# Substitutions in a minibinder against a YtkA-like domain-containing protein

The target was a YtkA-like domain-containing protein from a Caldilineaceae bacterium.

Target sequence: MITQPASHFSRIRKQWHRLSALFVALALFLINSQAATAHGTGGLLRIDGAALGPYTVMIWTTPTILRPGAVHVETAVFRGRSRVTHCRIEVTVTPLDNRSSSLQSTAGAANAANEFRHEAAFQLDQPGRYGVVVTVADELQRGGDATFAMEIVRLPTVVRGFIYLQVVIVALTGGWIMKAGVEFVCSQKRNSVNV

Starting binder sequence: LFFILFLINLKFLAKYLRKLIERQLKSNLEFLNRLLDDGDDEDESEAERRQRRRNRRSAKRQLKRLKKTSFFEIFYIVFFYQS

Co-folded model of the target and the binder:
């Protein structure tokens, strides 16, 4: 009969829990990395405090890494240090490297219930450079225009390779942990004393 | 061993994410520079020219900040700034 101290079995179980916790942490990090790289869910600040008449404007684009698909232009309008939600905001996107028509969207007073950022959404399926004009005006036509450029690119093959490699590493680690867990359970079953 | 491979891969991923963000900022700076050159030849107000110069300076500052940004800060900008 094998007589092992309870602390020995506790150490094996504790090691398995540590490996499982590490795998969960790696999986969560991979999900966040993959979403950020593939989707680009962070915002990139394009205009950092442009003065448009009595207003100051900050403009972000989402996602941070623009690829063909949905692009959001988010605008916050301030007067002094106070946020302002009553201004009309129009966003015009124009391809810079072709003769295509510009796209225009009114950034929404209609959806401004979410704090003070006004959002205009575009579906931009062609890679290339785009000029963006954000027009801010109040009821007295006070305001102005802020301009910037953005470039929509396909993700480089190297970046896709690194993402794939991350998925493979996590999968191999998870498989190894599950194999070790199964072997431990089978070993525990062999060593058990039936009551 | 897998942890080491994970860190190495993460370092290279951060490097290329920085390059992609830098490309966006350089494209914006090039556009703003063209606007200033064209504006000098076009009939536009003094207020419009001042606004374009401010936008160019802001774009230049962002590019300088990106060059000074550590690779850990790149992940912060990508992962946490979206909350």
């Amino acid at each position: 009969m094998i007589t092992q101290p309870a602390s020995h079995f506790s150490r094996i179980r504790k090691q398995w829990h540590r490996l499982s916790a590490l795998f969960v942490a790696l999986a969560l990090f991979l999900i966040n990395s993959q979403a950020a790289t593939a989707h680009g869910t962070g915002g990139l600040l394009r205009i950092d405090g442009a003065a448009l008449g009595p207003y100051t404007v900050m403009i972000w684009t989402t996602p941070t890494i623009l690829r063909p698909g949905a692009v959001h232009v988010e605008t916050a309008v301030f007067r002094g240090r106070s946020r302002v939600t009553h201004c009309r905001i129009e966003v015009t996107v124009t391809p810079l490297d072709n003769r295509s028509s510009s796209l225009q969207s009114t950034a929404g007073a209609a959806n401004a219930a979410n704090e003070f950022r006004h959002e205009a959404a575009f579906q931009l399926d062609q890679p290339g450079r785009y000029g963006v004009v954000v027009t801010v005006a109040d009821e007295l036509q006070r305001g102005g225009d802020a301009t910037f450029a953005m470039e929509i690119v396909r993700l480089p093959t190297v970046v896709r390779g690194f993402i794939y490699l991350q998925v493979v590493i996590v999968a191999l680690t998870g498989g190894w942990i599950m194999k070790a867990g199964v072997e431990f359970v089978c070993s525990q079953k062999r060593n058990s004393v039936n009551v | 061993l897998f942890f080491i491979l994970f860190l190495i891969n993460l370092k290279f991923l951060a490097k290329y994410l920085r390059k992609l963000i830098e490309r966006q900022l350089k494209s914006n700076l090039e556009f703003l520079n063209r606007l200033l050159d064209d504006g000098d030849d076009e009939d536009e107000s003094e207020a419009e020219r001042r606004q374009r110069r401010r936008n160019r300076r802001s774009a230049k500052r962002q590019l300088k900040r990106l060059k000074k940004t550590s690779f850990f800060e790149i992940f912060y900008i990508v992962f946490f700034y979206q909350s």

All structures and effects on binding were computed with a model, not measured.

## Helices 1–3 and the tail

The first variant, N9V+R34Q+Q82F, changed two residues in binder helix 1 and one in the C-terminal tail. Their original contacts were unknown because the starting design could not be placed reliably on the target. The variant was predicted to lose affinity. Its placement was also uncertain, leaving the loss unexplained.

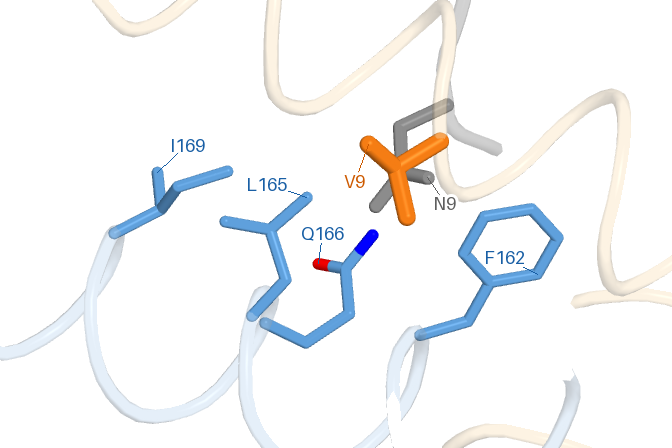
N9V with target F162, L165, Q166 and I169, showing the old side chain in gray, the new one in orange and target residues in blue. Dashes in these pictures mark polar contacts in a single prediction; some don't hold up in repeat predictions, and the text doesn't count them.

F2L+F6L+L32Q altered three helix 1 residues with no defined partners. In this variant, the modelled interaction was about as strong as before, so the starting design remained the parent. L2 lay against target T173, L6 met target Q166 and I169, and Q32 hydrogen-bonded to the target's T147 backbone.

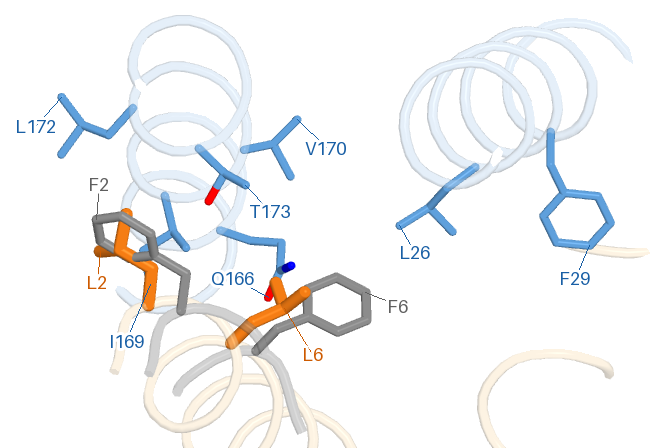
F2L and F6L with target Q166, I169, L172 and T173.

F6I+V78L exchanged hydrophobic residues in helices 1 and 3, again without known contacts. In our computational screen, it was predicted to leave binding essentially unchanged. No reliable binding mode emerged.

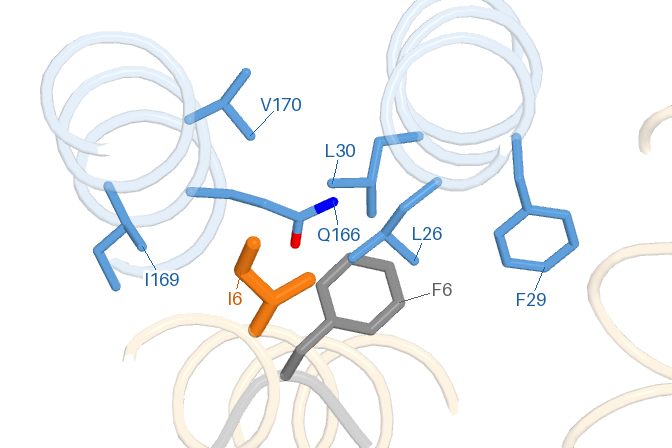
F6I with target L26, F29, Q166 and I169.

N28W+N55F replaced asparagines in helices 1 and 2 with aromatic residues. Predicted binding deteriorated relative to the parent. Added bulk or lost hydrogen-bonding groups may have mattered, but the placement was too uncertain to tell.

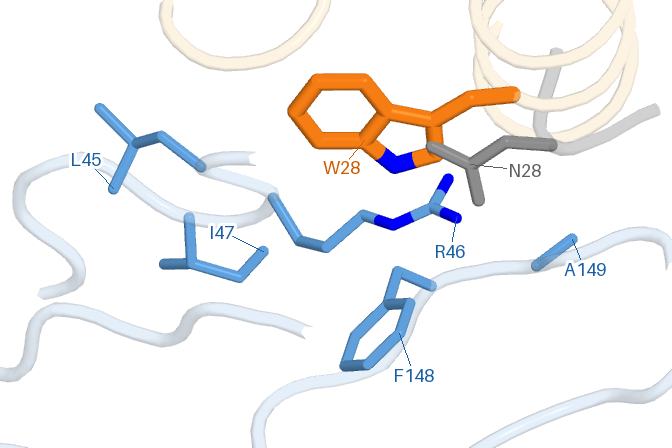
N28W with target R46, I47, F148 and A149.

F6Y+R65H+F79S made one substitution in each helix. Computed binding strength seemed level with the parent's, and contacts remained undefined.

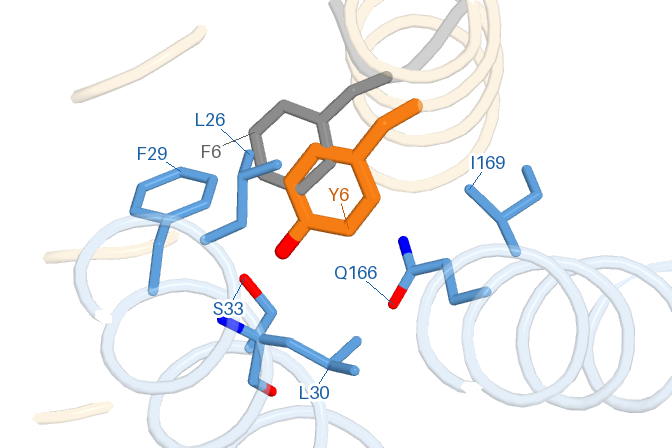
F6Y with target L26, F29, S33 and Q166.

## The middle of helix 1

Q24D replaced a neutral amide, whose contacts were unknown, with a shorter acidic side chain. With it, the binder was predicted to bind far more tightly, and the variant became the parent. D24 formed a salt bridge with target R46 and a hydrogen bond to the target's E151 backbone. Engaging both strand residues probably anchored helix 1 in a defined position.

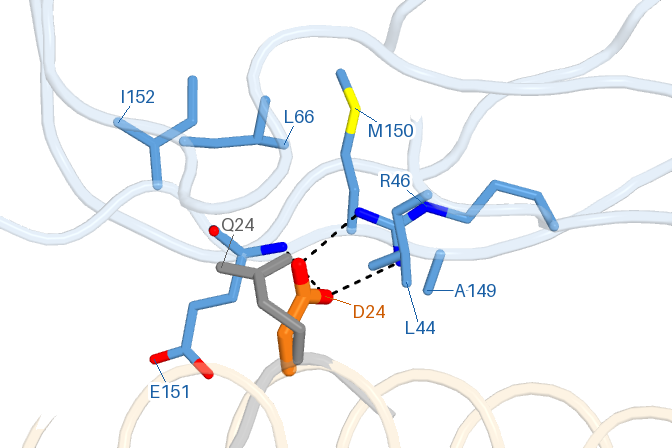
Q24D with target R46, M150 and E151.

L17W+L35Y enlarged leucines that rested on target I65 and T147, respectively. The variant was predicted to lose affinity and was dropped. W17 still met target I65, but Y35 had no stable partner. Binder N9 also lost target L165, and binder Y16 lost target V158 and F162, suggesting that one or both larger rings shifted the helix.

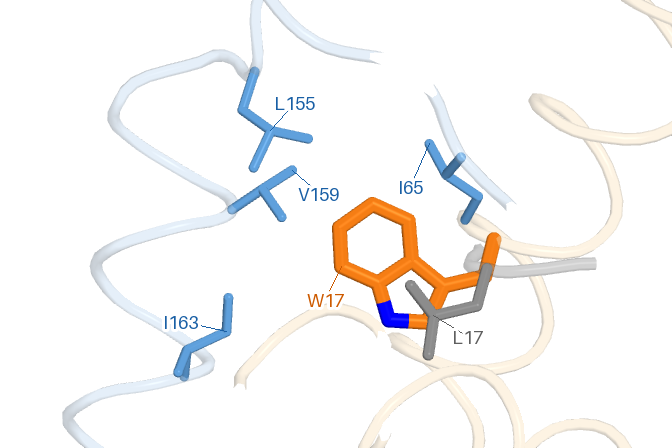
L17W with target I65, L155, V159 and I163.

S27T+F31Y changed a serine that grazed target R129, A149 and E151, and a phenylalanine lying across target L96, T147, F148 and A149. The modelled interaction was strengthened, and both substitutions were kept. T27 packed against target R129 and E151 and hydrogen-bonded to the latter. Y31 retained most of the ring packing and hydrogen-bonded to target T147, which binder L35 no longer touched. The added methyl and hydroxyl groups plausibly suited this partly polar surface, though their effects were not separated.

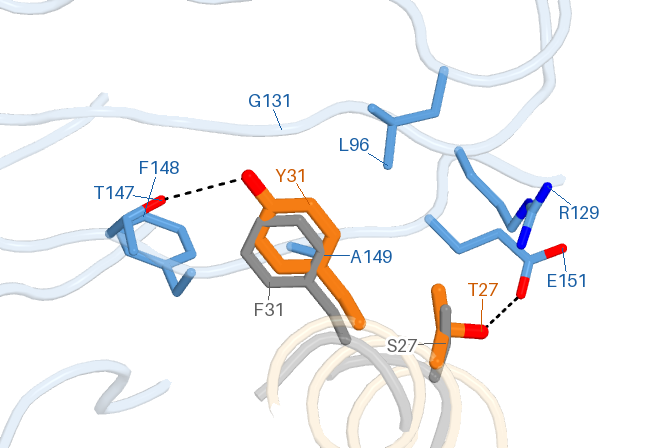
S27T and F31Y with target L96, R129, T147, F148 and E151.

## Helix 2 and the two ends of the binder

Q51N+Y81G shortened a helix 2 glutamine that skimmed target A50 and A51, and removed a helix 3 tyrosine side chain. That tyrosine contacted target G42, G43, W60 and R117 and hydrogen-bonded to target T62 and E74. The pair was predicted to strengthen binding and was carried forward. N51 settled against both alanines and hydrogen-bonded to the target's A51 backbone, while G81 made only marginal contact. Binder R54 gained a hydrogen bond to the target backbone at G49, as did binder Q82 at G43 and L45. Glycine may have let the tail approach more closely, but either substitution could account for the gain.

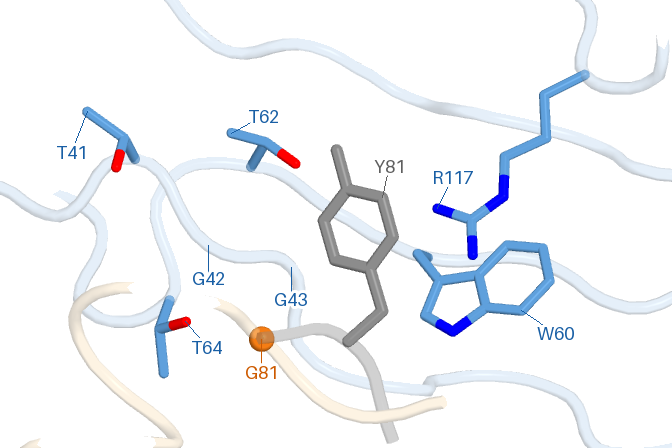
Y81G with target G42, G43, W60, T62 and R117.

In F12M+R52W+A59I, the original F12 lay against target F162, R52 brushed target T147, and A59 had no consistent partner. Predicted binding improved, making this the parent. M12 kept the F162 contact, W52 packed against target T147, and I59 remained unengaged. Binder N28 and Y31 gained packing with target F148 and T147, respectively, while binder N9 and Q82 lost some contacts. Better coverage of the target strand around T147 was a plausible cause, although no substitution was tested alone.

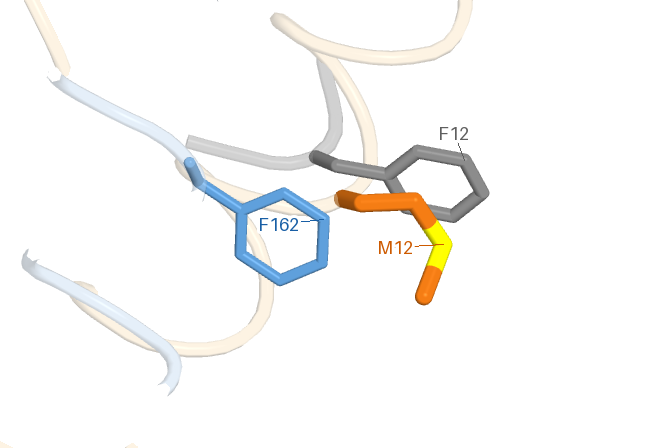
F12M with target F162.

N55Q+I77F changed an asparagine that hydrogen-bonded to the target's R46 backbone and touched its I47, plus an isoleucine whose backbone bonded to target T64. Computed binding strength seemed level with that of the parent, which was retained. Q55 still touched target I47 but bonded instead to the target's T147 backbone, and F77 lay against target L44 and T64. These exchanges, with others at binder N28 and Q82, may have cancelled out.

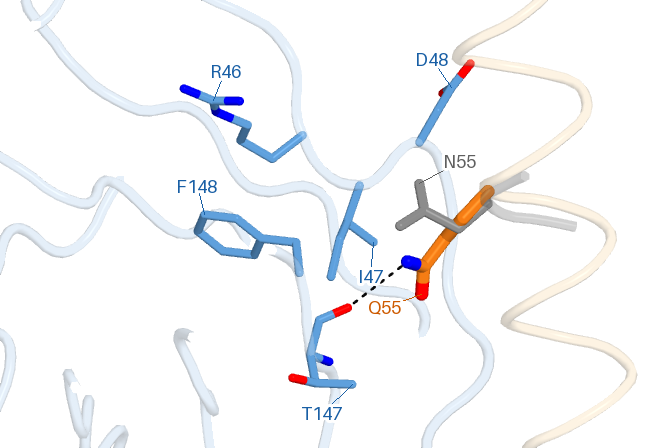
N55Q with target R46, I47 and T147.

F2L+L10N+L17F altered helix 1, where F2 rested on target L172 and W176, L10 grazed target Q166, and L17 met target I65. In the model, the binder appeared to bind about as tightly, and the variant was not kept. F17 preserved its contact, but L2 only skimmed target T173 and N10 had no stable partner. Packing near the binder's N-terminus probably contributed little.

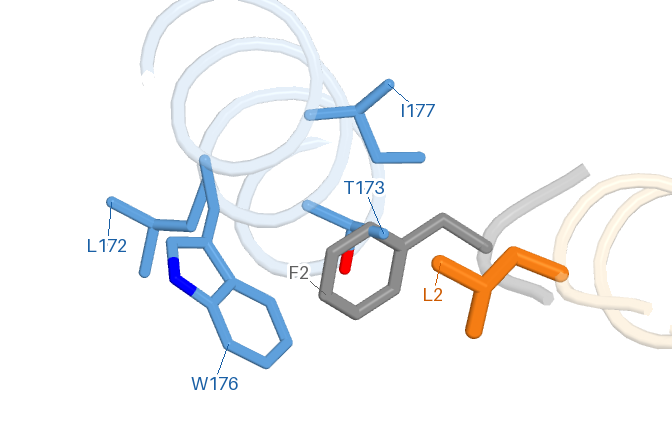
F2L with target L172, T173 and W176.

A47Q lengthened a helix 2 residue that made no consistent target contact. The variant was predicted to keep its affinity, leaving the parent in place. Q47 reached target A51, but this apparently peripheral contact brought no clear benefit.

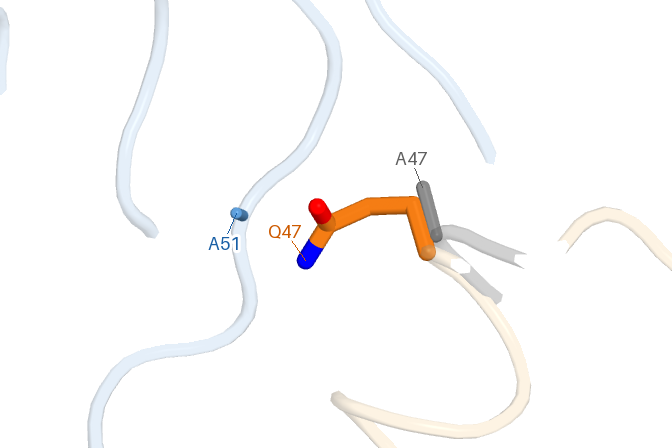
A47Q with target A51.

## Side chains along helix 1

L25W enlarged a leucine that sat against target L44. The modelled interaction was preserved, and the parent stayed. W25 met the same residue, and the binder gained contacts at Q82 while losing others at N55, Q62 and V78. The indole seemed to redistribute contacts without a net gain.

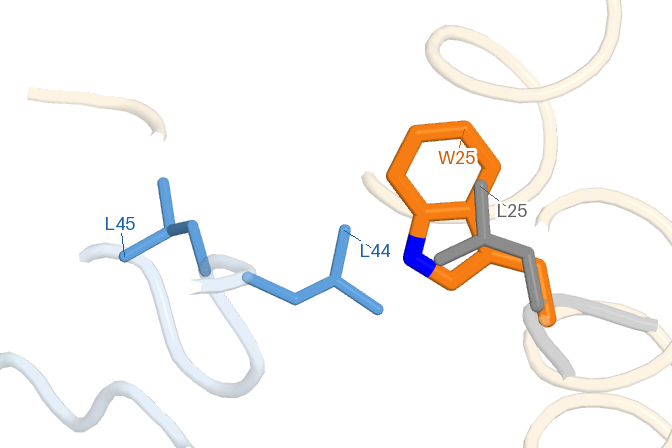
L25W with target L44 and L45.

R23K+L32T changed an arginine salt-bridged to target E151 and a leucine in slight contact with target T147. Our screen predicted essentially unchanged binding, and neither was adopted. K23 maintained the salt bridge and packing, while T32 had no lasting contact. Either basic side chain appeared adequate at position 23.

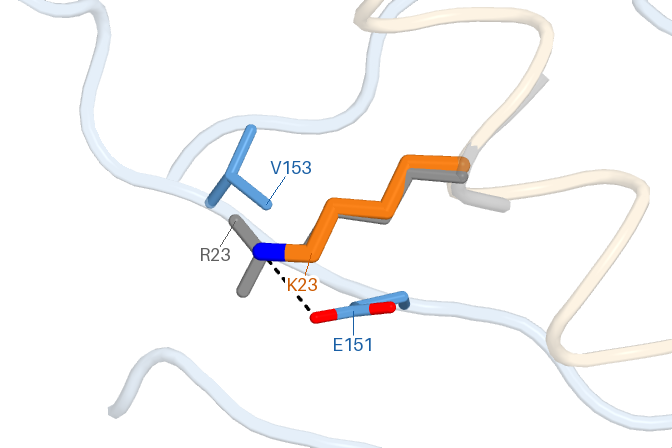
R23K with target E151 and V153.

L20F replaced a leucine that contacted target I65. Predicted binding held steady, so the parent was kept. F20 additionally reached target V153, L155, P156 and V159, but binder N28 and V78 lost packing with target F148 and I65, respectively. Those losses may have offset the broader hydrophobic contact.

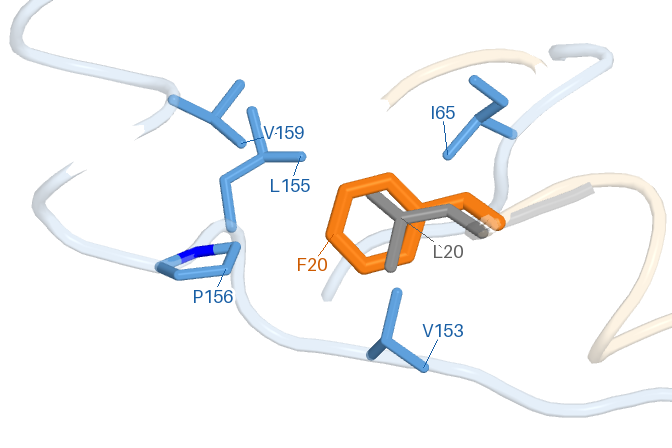
L20F with target I65, V153, L155, P156 and V159.

In F2Y+Y16H+E30Y, the original F2 touched target L172 and W176, Y16 lay on target P156 and V159, and E30 brushed target R129. Computed binding strength seemed level with the parent's, and the variant was set aside. Y2 retained only target L172, H16 met target V158, V159 and F162, and Y30 remained marginal. None of the three positions appeared very selective.

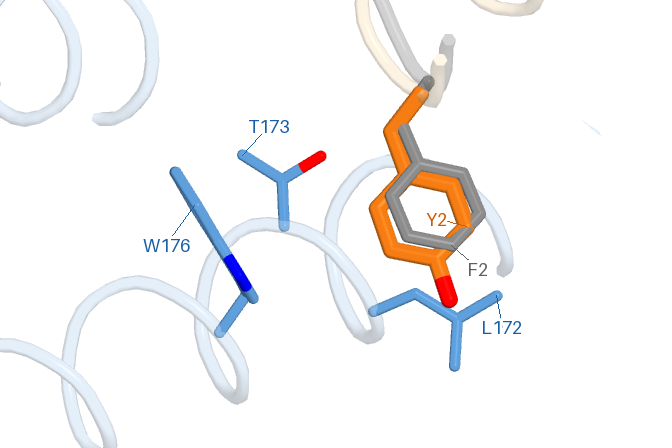
F2Y with target L172, T173 and W176.

Y16I replaced the ring resting on target P156 and V159 with a branched aliphatic side chain. The binder was predicted to bind about as tightly, and the parent was retained. I16 contacted target V159 and F162, suggesting that this nonpolar surface accepted several shapes.

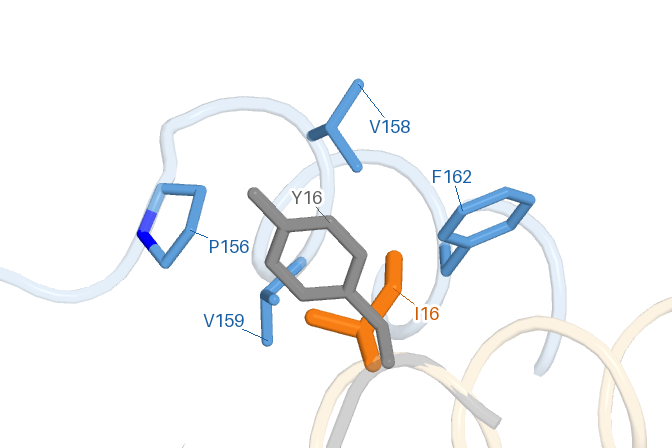
Y16I with target P156, V158, V159 and F162.

## The whole interface

The best design carried F12M+Q24D+S27T+F31Y+Q51N+R52W+A59I+Y81G. It had a confidently modelled interface and was predicted to bind far better than the starting design.

Final binder sequence: LFFILFLINLKMLAKYLRKLIERDLKTNLEYLNRLLDDGDDEDESEAERRNWRRNRRSIKRQLKRLKKTSFFEIFYIVFFGQS

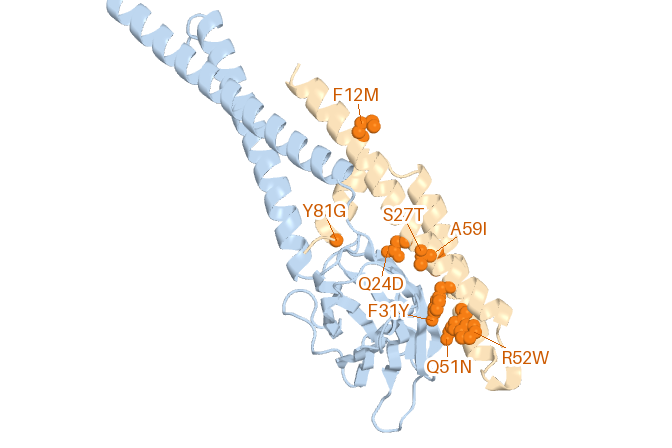
The final complex, with the target in pale blue, the binder in pale orange and side chains that differ from the start as orange spheres.

The predictions most clearly favored aspartate at binder position 24, paired with target R46 and the E151 backbone. This was the only gain traced to a single substitution. Within combinations, they favored a small hydroxyl-bearing residue at 27, aromatics at 31 and 52 around target T147, a short amide at 51 and glycine at 81.

The favored model also placed a basic residue at binder position 23 opposite target E151, and used binder N9, N28, R54, N55 and Q62 to hydrogen-bond to the target backbone. Nonpolar residues at binder positions 12 and 13 covered target F162, and those at 17, 20, 21 and 25 covered target I65 and L44.

Extra bulk at 20, 25 or 47 brought no predicted advantage, and positions 2 and 16 were permissive. The predictions argued against L17W+L35Y, and against the combinations that replaced N9, or N28 and N55, with hydrophobic residues, although none of these losses could be assigned to one position.